# Mutating a minibinder against ribonuclease HII

The target was ribonuclease HII from Mesomycoplasma ovipneumoniae.

Target sequence: MNTPTILYKENMFKLNIEDTLTQYNKILGIDEAGRDCCVRPLVVAGVVLPKNFKSDLINDSKKLLESKREKAYELIIQNAIEYKIEFASAEYVDEFNPKQATRNLMNKIVKEFNDIDLIITDFEPVTSTNIKQLNLIKGDSQSLNVAAASILAKVARD

Starting binder sequence: MKLVLIVEIPPSMSQEDQEKTREKAVKIYEELGADHLIIAPDEEIAELIRKLASKAEIIYLRSN

Co-folded model of the target and the binder:
């Protein structure tokens, strides 16, 4: 691949990336919980929130106390247009390794949603779809839909 | 100072080429100590992200 590159240093910024994606109406956020581990199941969640939905509670998901995370979970369930949660046992993860198991669940969960305009993930790609996708390292700090998926996956696993 | 690496990976690329590009992007991200890595599916989304990062320095990798 011969791709031009422009290399620069960047100032710190924090954003809700959906605010710039206004031509996309049904955005699916996907994230996982438990990829590192052998004791609890691997969980993948997908969430579609209403366009222009805002919540301070969801934006702070990684730093939430367990009780606040459960409140955020309830908020998401009450307001999501669509959400799904998929589980894989520790035995399944052992069979496929954590990376491949995560990708398998992500590929499965995408098929459960309808009419998705754009997928946003916490870096791991969906490999079985032609839907446009945006993969973001630290996606749960940049995308409200991914942050919501992260909360669902984490609460469901616990 | 933040450094944002944006890499364009069109869905039309083979899965093998997508994975190789992703691996290269992660290596560059780590070697440069970048603060963010963004894999965009096309130029349109990459440009929208650049507008949000107007005060950031942007590294843009585009597939041919």
């Amino acid at each position: 691949m011969n791709t031009p590159t422009i290399l620069y240093k960047e100032n710190m910024f924090k954003l809700n990336i959906e605010d710039t994606l206004t031509q996309y109406n049904k955005i699916l956020g996907i994230d996982e919980a438990g990829r590192d581990c052998c004791v609890r199941p691997l969980v993948v969640a997908g969430v579609v929130l209403p366009k222009n939905f805002k919540s301070d509670l969801i934006n702070d998901s990684k730093k939430l106390l367990e009780s606040k995370r459960e409140k955020a979970y309830e908020l998401i369930i009450q307001n999501a247009i669509e959400y799904k949660i998929e589980f894989a046992s520790a035995e399944y993860v052992d069979e496929f390794n954590p990376k491949q198991a995560t990708r398998n669940l992500m590929n499965k969960i995408v098929k459960e949603f309808n009419d998705i305009d754009l997928i946003i993930t916490d870096f791991e790609p969906v490999t079985s779809t032609n839907i446009k996708q945006l993969n973001l390292i630290k996606g749960d700090s940049q995308s409200l839909n991914v942050a919501a998926a992260s909360i669902l996956a984490k609460v469901a696993r616990d | 100072m933040k450094l944002v690496l944006i890499v364009e990976i069109p869905p039309s690329m083979s899965q093998e080429d997508q994975e190789k590009t992703r691996e290269k992007a992660v290596k560059i991200y780590e070697e440069l100590g970048a603060d963010h890595l963004i894999i965009a599916p096309d130029e349109e989304i990459a440009e929208l992200i650049r507008k949000l990062a107007s005060k950031a320095e942007i590294i843009y990798l585009r597939s041919n």

All structures and binding effects here were computed, and none was measured in an experiment.

## Design 1: Y29E+L37I+D42Q

Binder Y29 rested against target I137, L37 touched F123 and paired its backbone with I137, and D42 formed a salt bridge with K132. Computed binding fell sharply, and the starting binder remained the reference. No reliable complex emerged. Losing an aromatic contact, reshaping a strand residue or removing a charge could each have contributed.

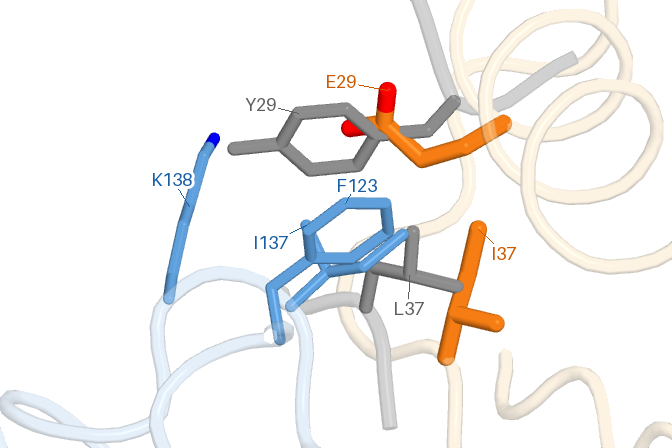
L37I and Y29E near target F123, I137 and K138, with old side chains gray, new ones orange and target residues blue. Each close-up shows one of several predicted models, with close polar atoms joined by dashes; the discussion ignores those that don't recur across predictions.

## Design 2: A40V

A40, on the binder's second strand, only grazed target Q133 and L134. The mutant was predicted to bind more tightly and became the reference. Valine itself just brushed L134, but binder L48 and L52 gained contacts with target L21 and N16, while Q15 and I45 lost theirs with T127 and L134. Valine favors strands and may have subtly reseated the binder.

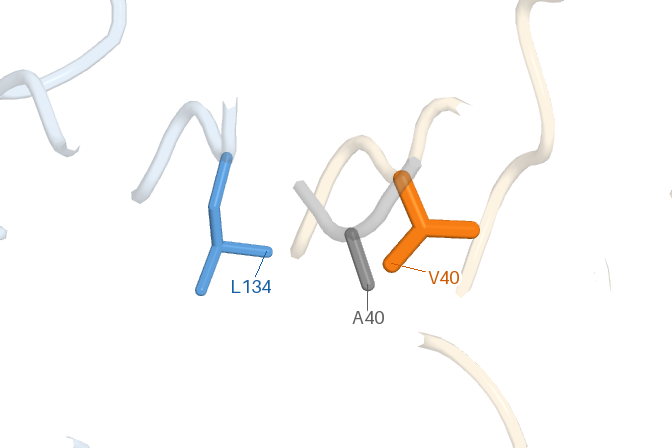
A40V beside target L134.

## Design 3: M1D

The binder's first residue had a glancing contact with target K9. With aspartate there, computed binding went down. D1 merely skimmed target Y8, and such faint contacts did not explain the loss.

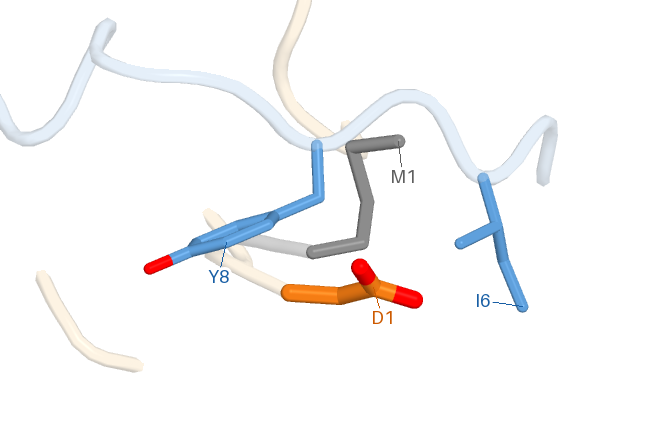
M1D near target I6 and Y8, with the old binder laid onto the new pose.

## Design 4: I38F+I39T+A56Y

On the binder's second strand, I38 lay against target L136, while I39 touched F123 and shared backbone hydrogen bonding with N135. Loop residue A56 had no lasting target contact. This design was predicted to bind far more weakly, and its placement was uncertain. Phenylalanine may have crowded the strand, or threonine offered too little nonpolar surface, but neither was tested alone.

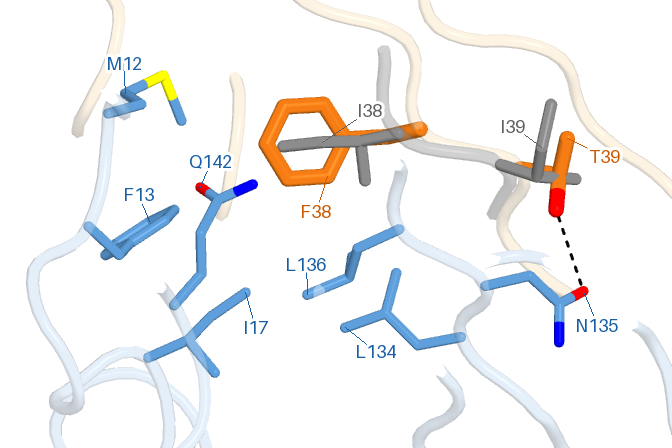
I38F and I39T with target M12, F13, I17, L134, N135, L136 and Q142.

## Design 5: K51L

K51, in the binder's second helix, lightly touched target T20. Leucine lowered computed binding. It found no stable partner, and neighboring L52 lost target N16. A probably exposed position may have suited lysine better than a hydrophobic residue.

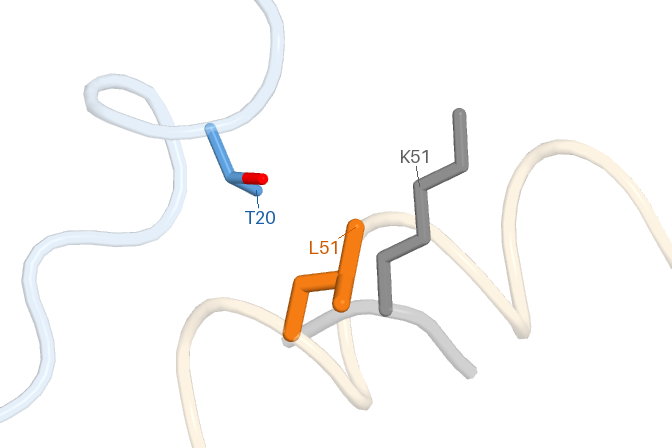
K51L near target T20.

## Design 6: K2Q+K27R+H36N

Binder K2 skimmed target Y8, K9, E10 and M12, K27 had no consistent partner, and H36 contacted F13 and Q142. Computed binding was about unchanged, so the reference stayed. Q2 settled against M12, R27 remained unengaged, and N36 kept F13 while hydrogen bonding to Q142. These polar replacements seemed tolerated as a group.

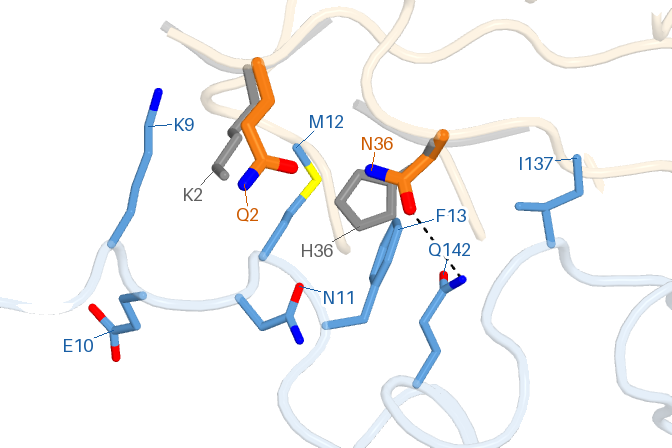
K2Q and H36N with target K9 through F13, I137 and Q142.

## Design 7: V4M

V4, on the binder's first strand, made slight contact with target M12. The methionine variant was predicted to bind more weakly. M4 held no persistent target contact, and binder L52 lost target N16. Valine's compact, branched shape may have supported the strand better.

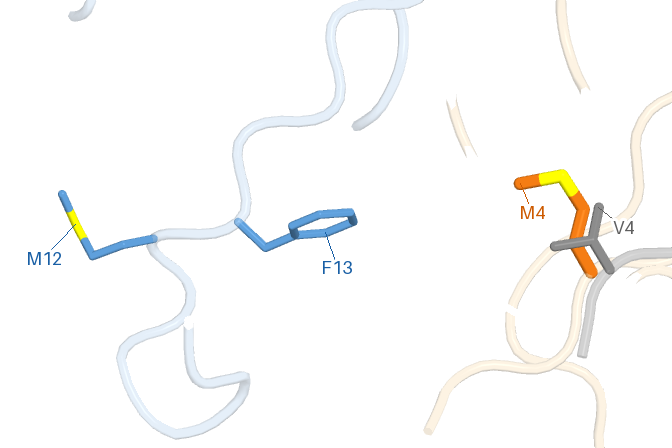
V4M near target M12 and F13.

## Design 8: K2M+I39E+L52N

Binder K2 brushed the target around K9, I39 engaged F123 and N135, and L52 leaned on N16, I17 and T20. Computed binding dropped steeply, leaving no dependable model of the complex. Putting a charge beside F123 and a polar amide beside I17 plausibly undermined hydrophobic packing, though the mutations' effects could not be separated.

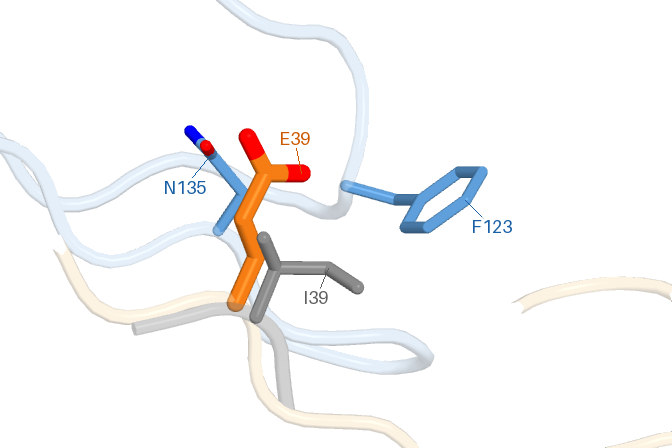
I39E beside target F123 and N135.

## Design 9: R22Q+I39T+L52M

Binder R22 touched target F123 and P125, close to the similarly charged R103. I39 contacted F123 and N135, and L52 met N16, I17 and T20. Predicted binding was much weaker.

Q22 removed the charge repulsion and hydrogen bonded to the backbone of F123, while M52 additionally reached F13. T39 preserved backbone pairing with N135 but lost F123. That loss was a likely culprit, since every design replacing I39 fared far worse, although each carried other mutations.

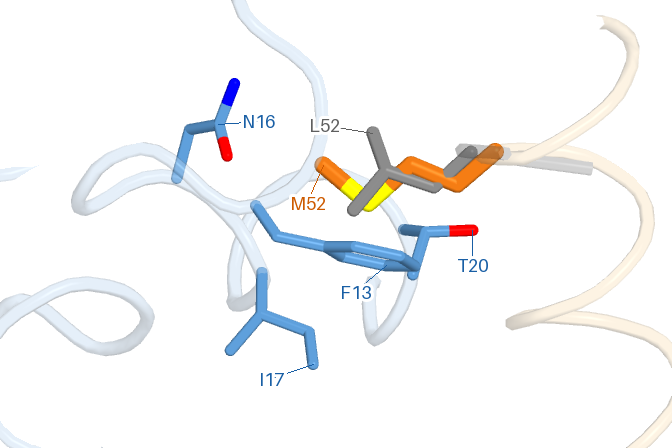
L52M with target F13, N16, I17 and T20.

## Design 10: L48I

L48, in the binder's second helix, lay against target L21 and hydrogen bonded through its backbone to T20. Computed binding declined with isoleucine. The binder shifted, I48 contacted T20 and L21, and L52 lost target N16. Branching close to the backbone may have fitted this helical position less well.

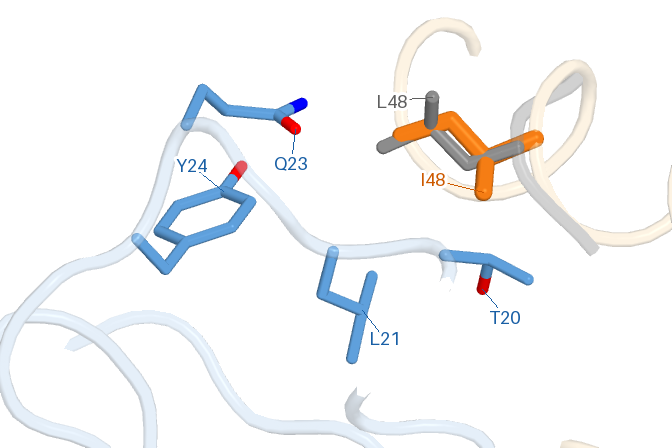
L48I with target T20, L21, Q23 and Y24.

## Design 11: V4K

The reference's V4 only just reached target M12. Lysine sent computed binding far down. K4 grazed target L15, and binder L52 again lost N16. As with methionine, a long side chain may have disturbed the strand, with the charge perhaps adding a burial penalty.

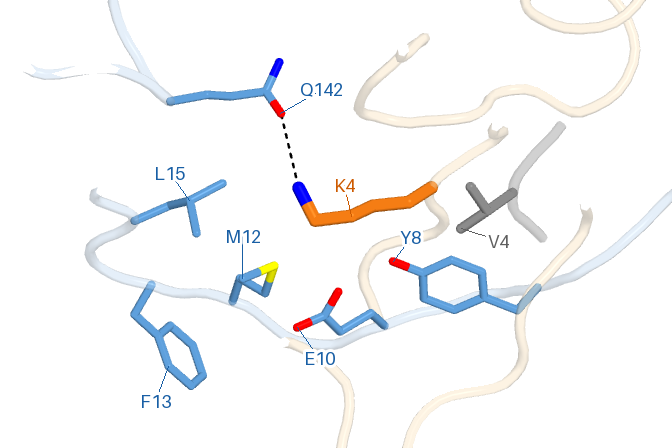
V4K with target Y8, E10, M12, F13, L15 and Q142.

## Design 12: I45L+I49M+L52Y

Along the binder's second helix, I45 touched target Y24, I49 touched I17, and L52 met N16, I17 and T20. The combination was predicted to bind more tightly and became the reference, carrying A40V forward.

L45 added K132 and L134 to its partners, and M49 added L21 and L134. Y52 contacted M12, I17 and T20 and hydrogen bonded to Q142. Binder D35 and H36 also gained hydrogen bonds to target K138 and Q142, although L48 lost its bond to T20. Fuller coverage of this largely hydrophobic patch probably helped, but no single mutation could be credited.

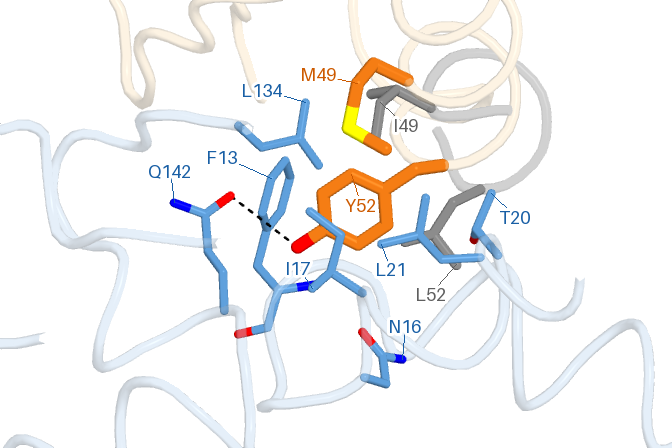
L52Y and I49M with target F13, N16, I17, T20, L21, L134 and Q142.

## Design 13: M49V+S54V+K55E

Binder M49 spanned target I17, L21 and L134, whereas loop residues S54 and K55 had no regular partners. Computed binding went down. V49 no longer reached L21, V54 stayed unengaged, E55 brushed target I6, and Y52 lost its hydrogen bond to Q142. Valine may have underfilled the patch, though the loop mutations could also have mattered.

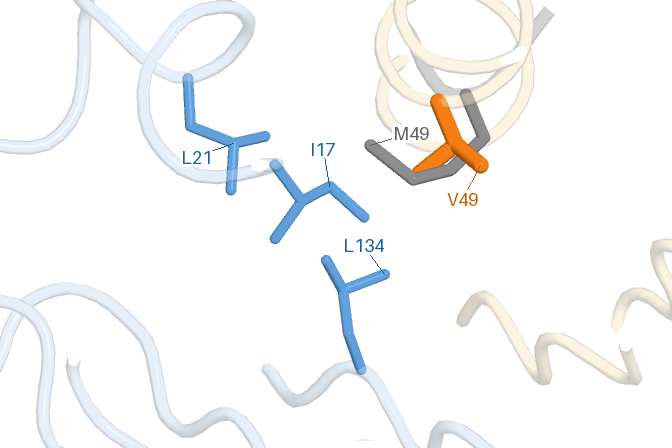
M49V with target I17, L21 and L134.

## Design 14: E19K+L48Q+A56V

E19, in the binder's first helix, formed salt bridges with target K99 and R103. L48 rested on L21 and Q23, and A56 had no settled contact. A large fall in computed binding followed.

Neither K19 nor V56 engaged the target, and Q48 traded its packing for hydrogen bonds to Q23 and the backbone of T20. Reversing the charge opposite a positive patch and giving up L21 were both plausible causes.

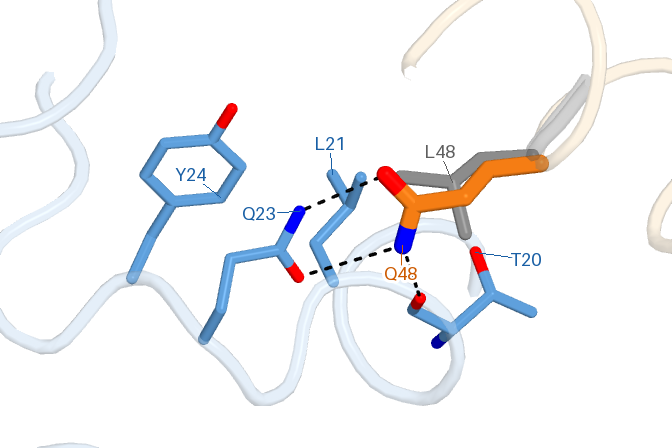
L48Q with target T20, L21, Q23 and Y24.

## Design 15: I59V

I59, on the binder's third strand, made no sustained contact with the target. Computed binding held about level, and the reference was kept. Valine also stayed clear of the target, so trimming this side chain probably mattered little.

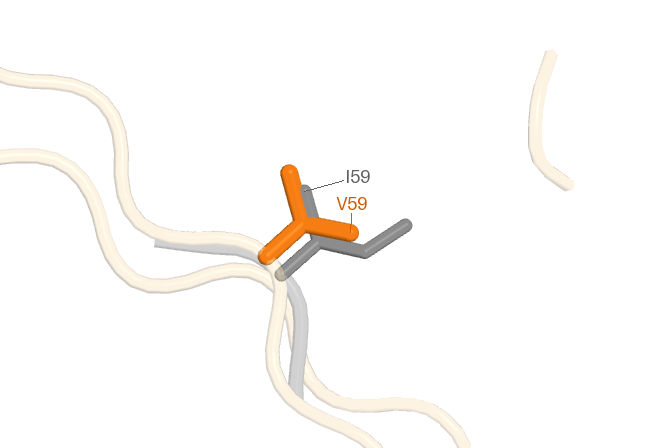
I59V, with no target residue close enough to be drawn.

## Design 16: A53I

A53, in the binder's second helix, grazed target M12. Isoleucine was predicted to weaken binding. It too only brushed M12, while binder D35, V40 and L45 lost contacts with target K138, L134 and K132, respectively. The extra bulk may have nudged the binder out of place.

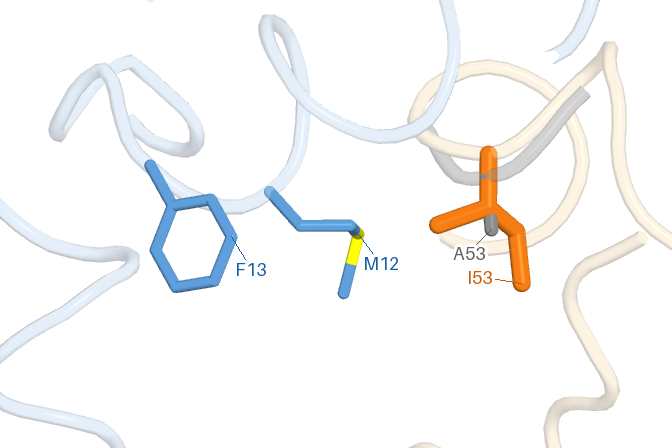
A53I near target M12 and F13.

## Design 17: H36N+A56S+L61V

Binder H36 touched target F13, K138 and Q142, hydrogen bonding to the last, while A56 and L61 had no lasting partners. Computed binding hardly moved, and the reference stood. N36 retained only the bond to Q142, and S56 and V61 stayed unengaged. Binder D35 lost its bond to target K138, but R22 gained one to N135, perhaps compensating.

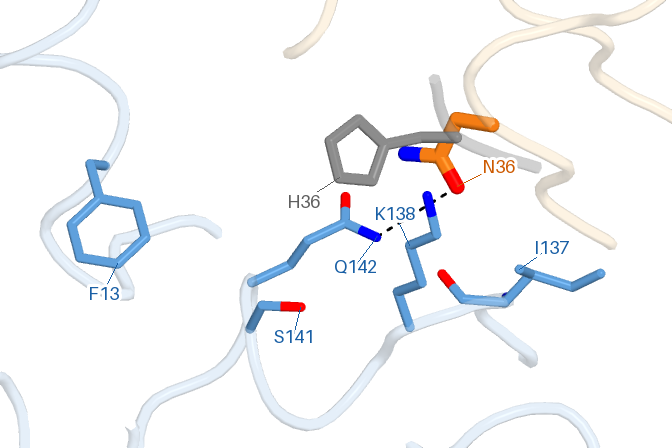
H36N with target F13, I137, K138, S141 and Q142.

## The resulting binder

Design 12, carrying A40V+I45L+I49M+L52Y, was the best overall. Its interface was modeled with confidence, and it was predicted to bind far more tightly than the starting binder.

Final sequence: MKLVLIVEIPPSMSQEDQEKTREKAVKIYEELGADHLIIVPDEELAELMRKYASKAEIIYLRSN

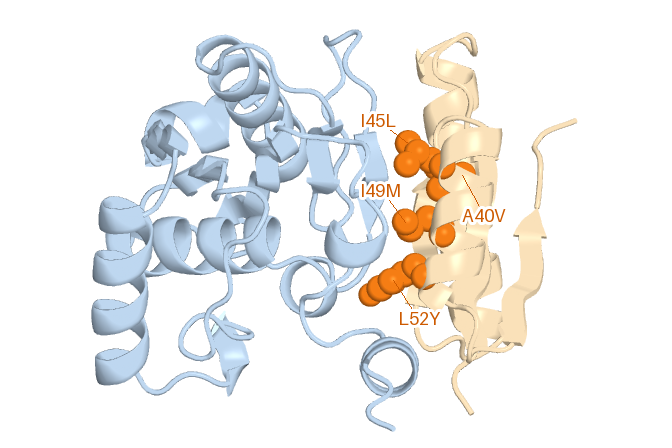
The whole final complex, with the target pale blue, the binder pale orange and side chains that differ from the start as orange spheres.

## What the predictions favored for this target

The predictions favored a hydrophobic binder strand, L37 through V40, paired with the target backbone at N135 and I137. I38 covered target L136 and V40 met L134, while I39, V26 and R22 gathered around F123, and Y29 lay on I137.

On the second helix, they favored leucines at 45 and 48 and a long nonpolar residue at 49, together covering target I17, L21, Y24 and L134. Tyrosine at 52 combined packing with a hydrogen bond to target Q142, a partner that either histidine or asparagine at binder position 36 could also reach. Acidic residues complemented the target's positive charges, with E19 facing K99 and R103, and D42 and E44 facing K132.

Single mutations argued against long side chains at binder position 4, aspartate at 1, leucine at 51, and isoleucine at 48 or 53. Combined mutations suggested, less certainly, avoiding polar or charged residues at 39, glutamine at 48, valine at 49 and a positive charge at 19.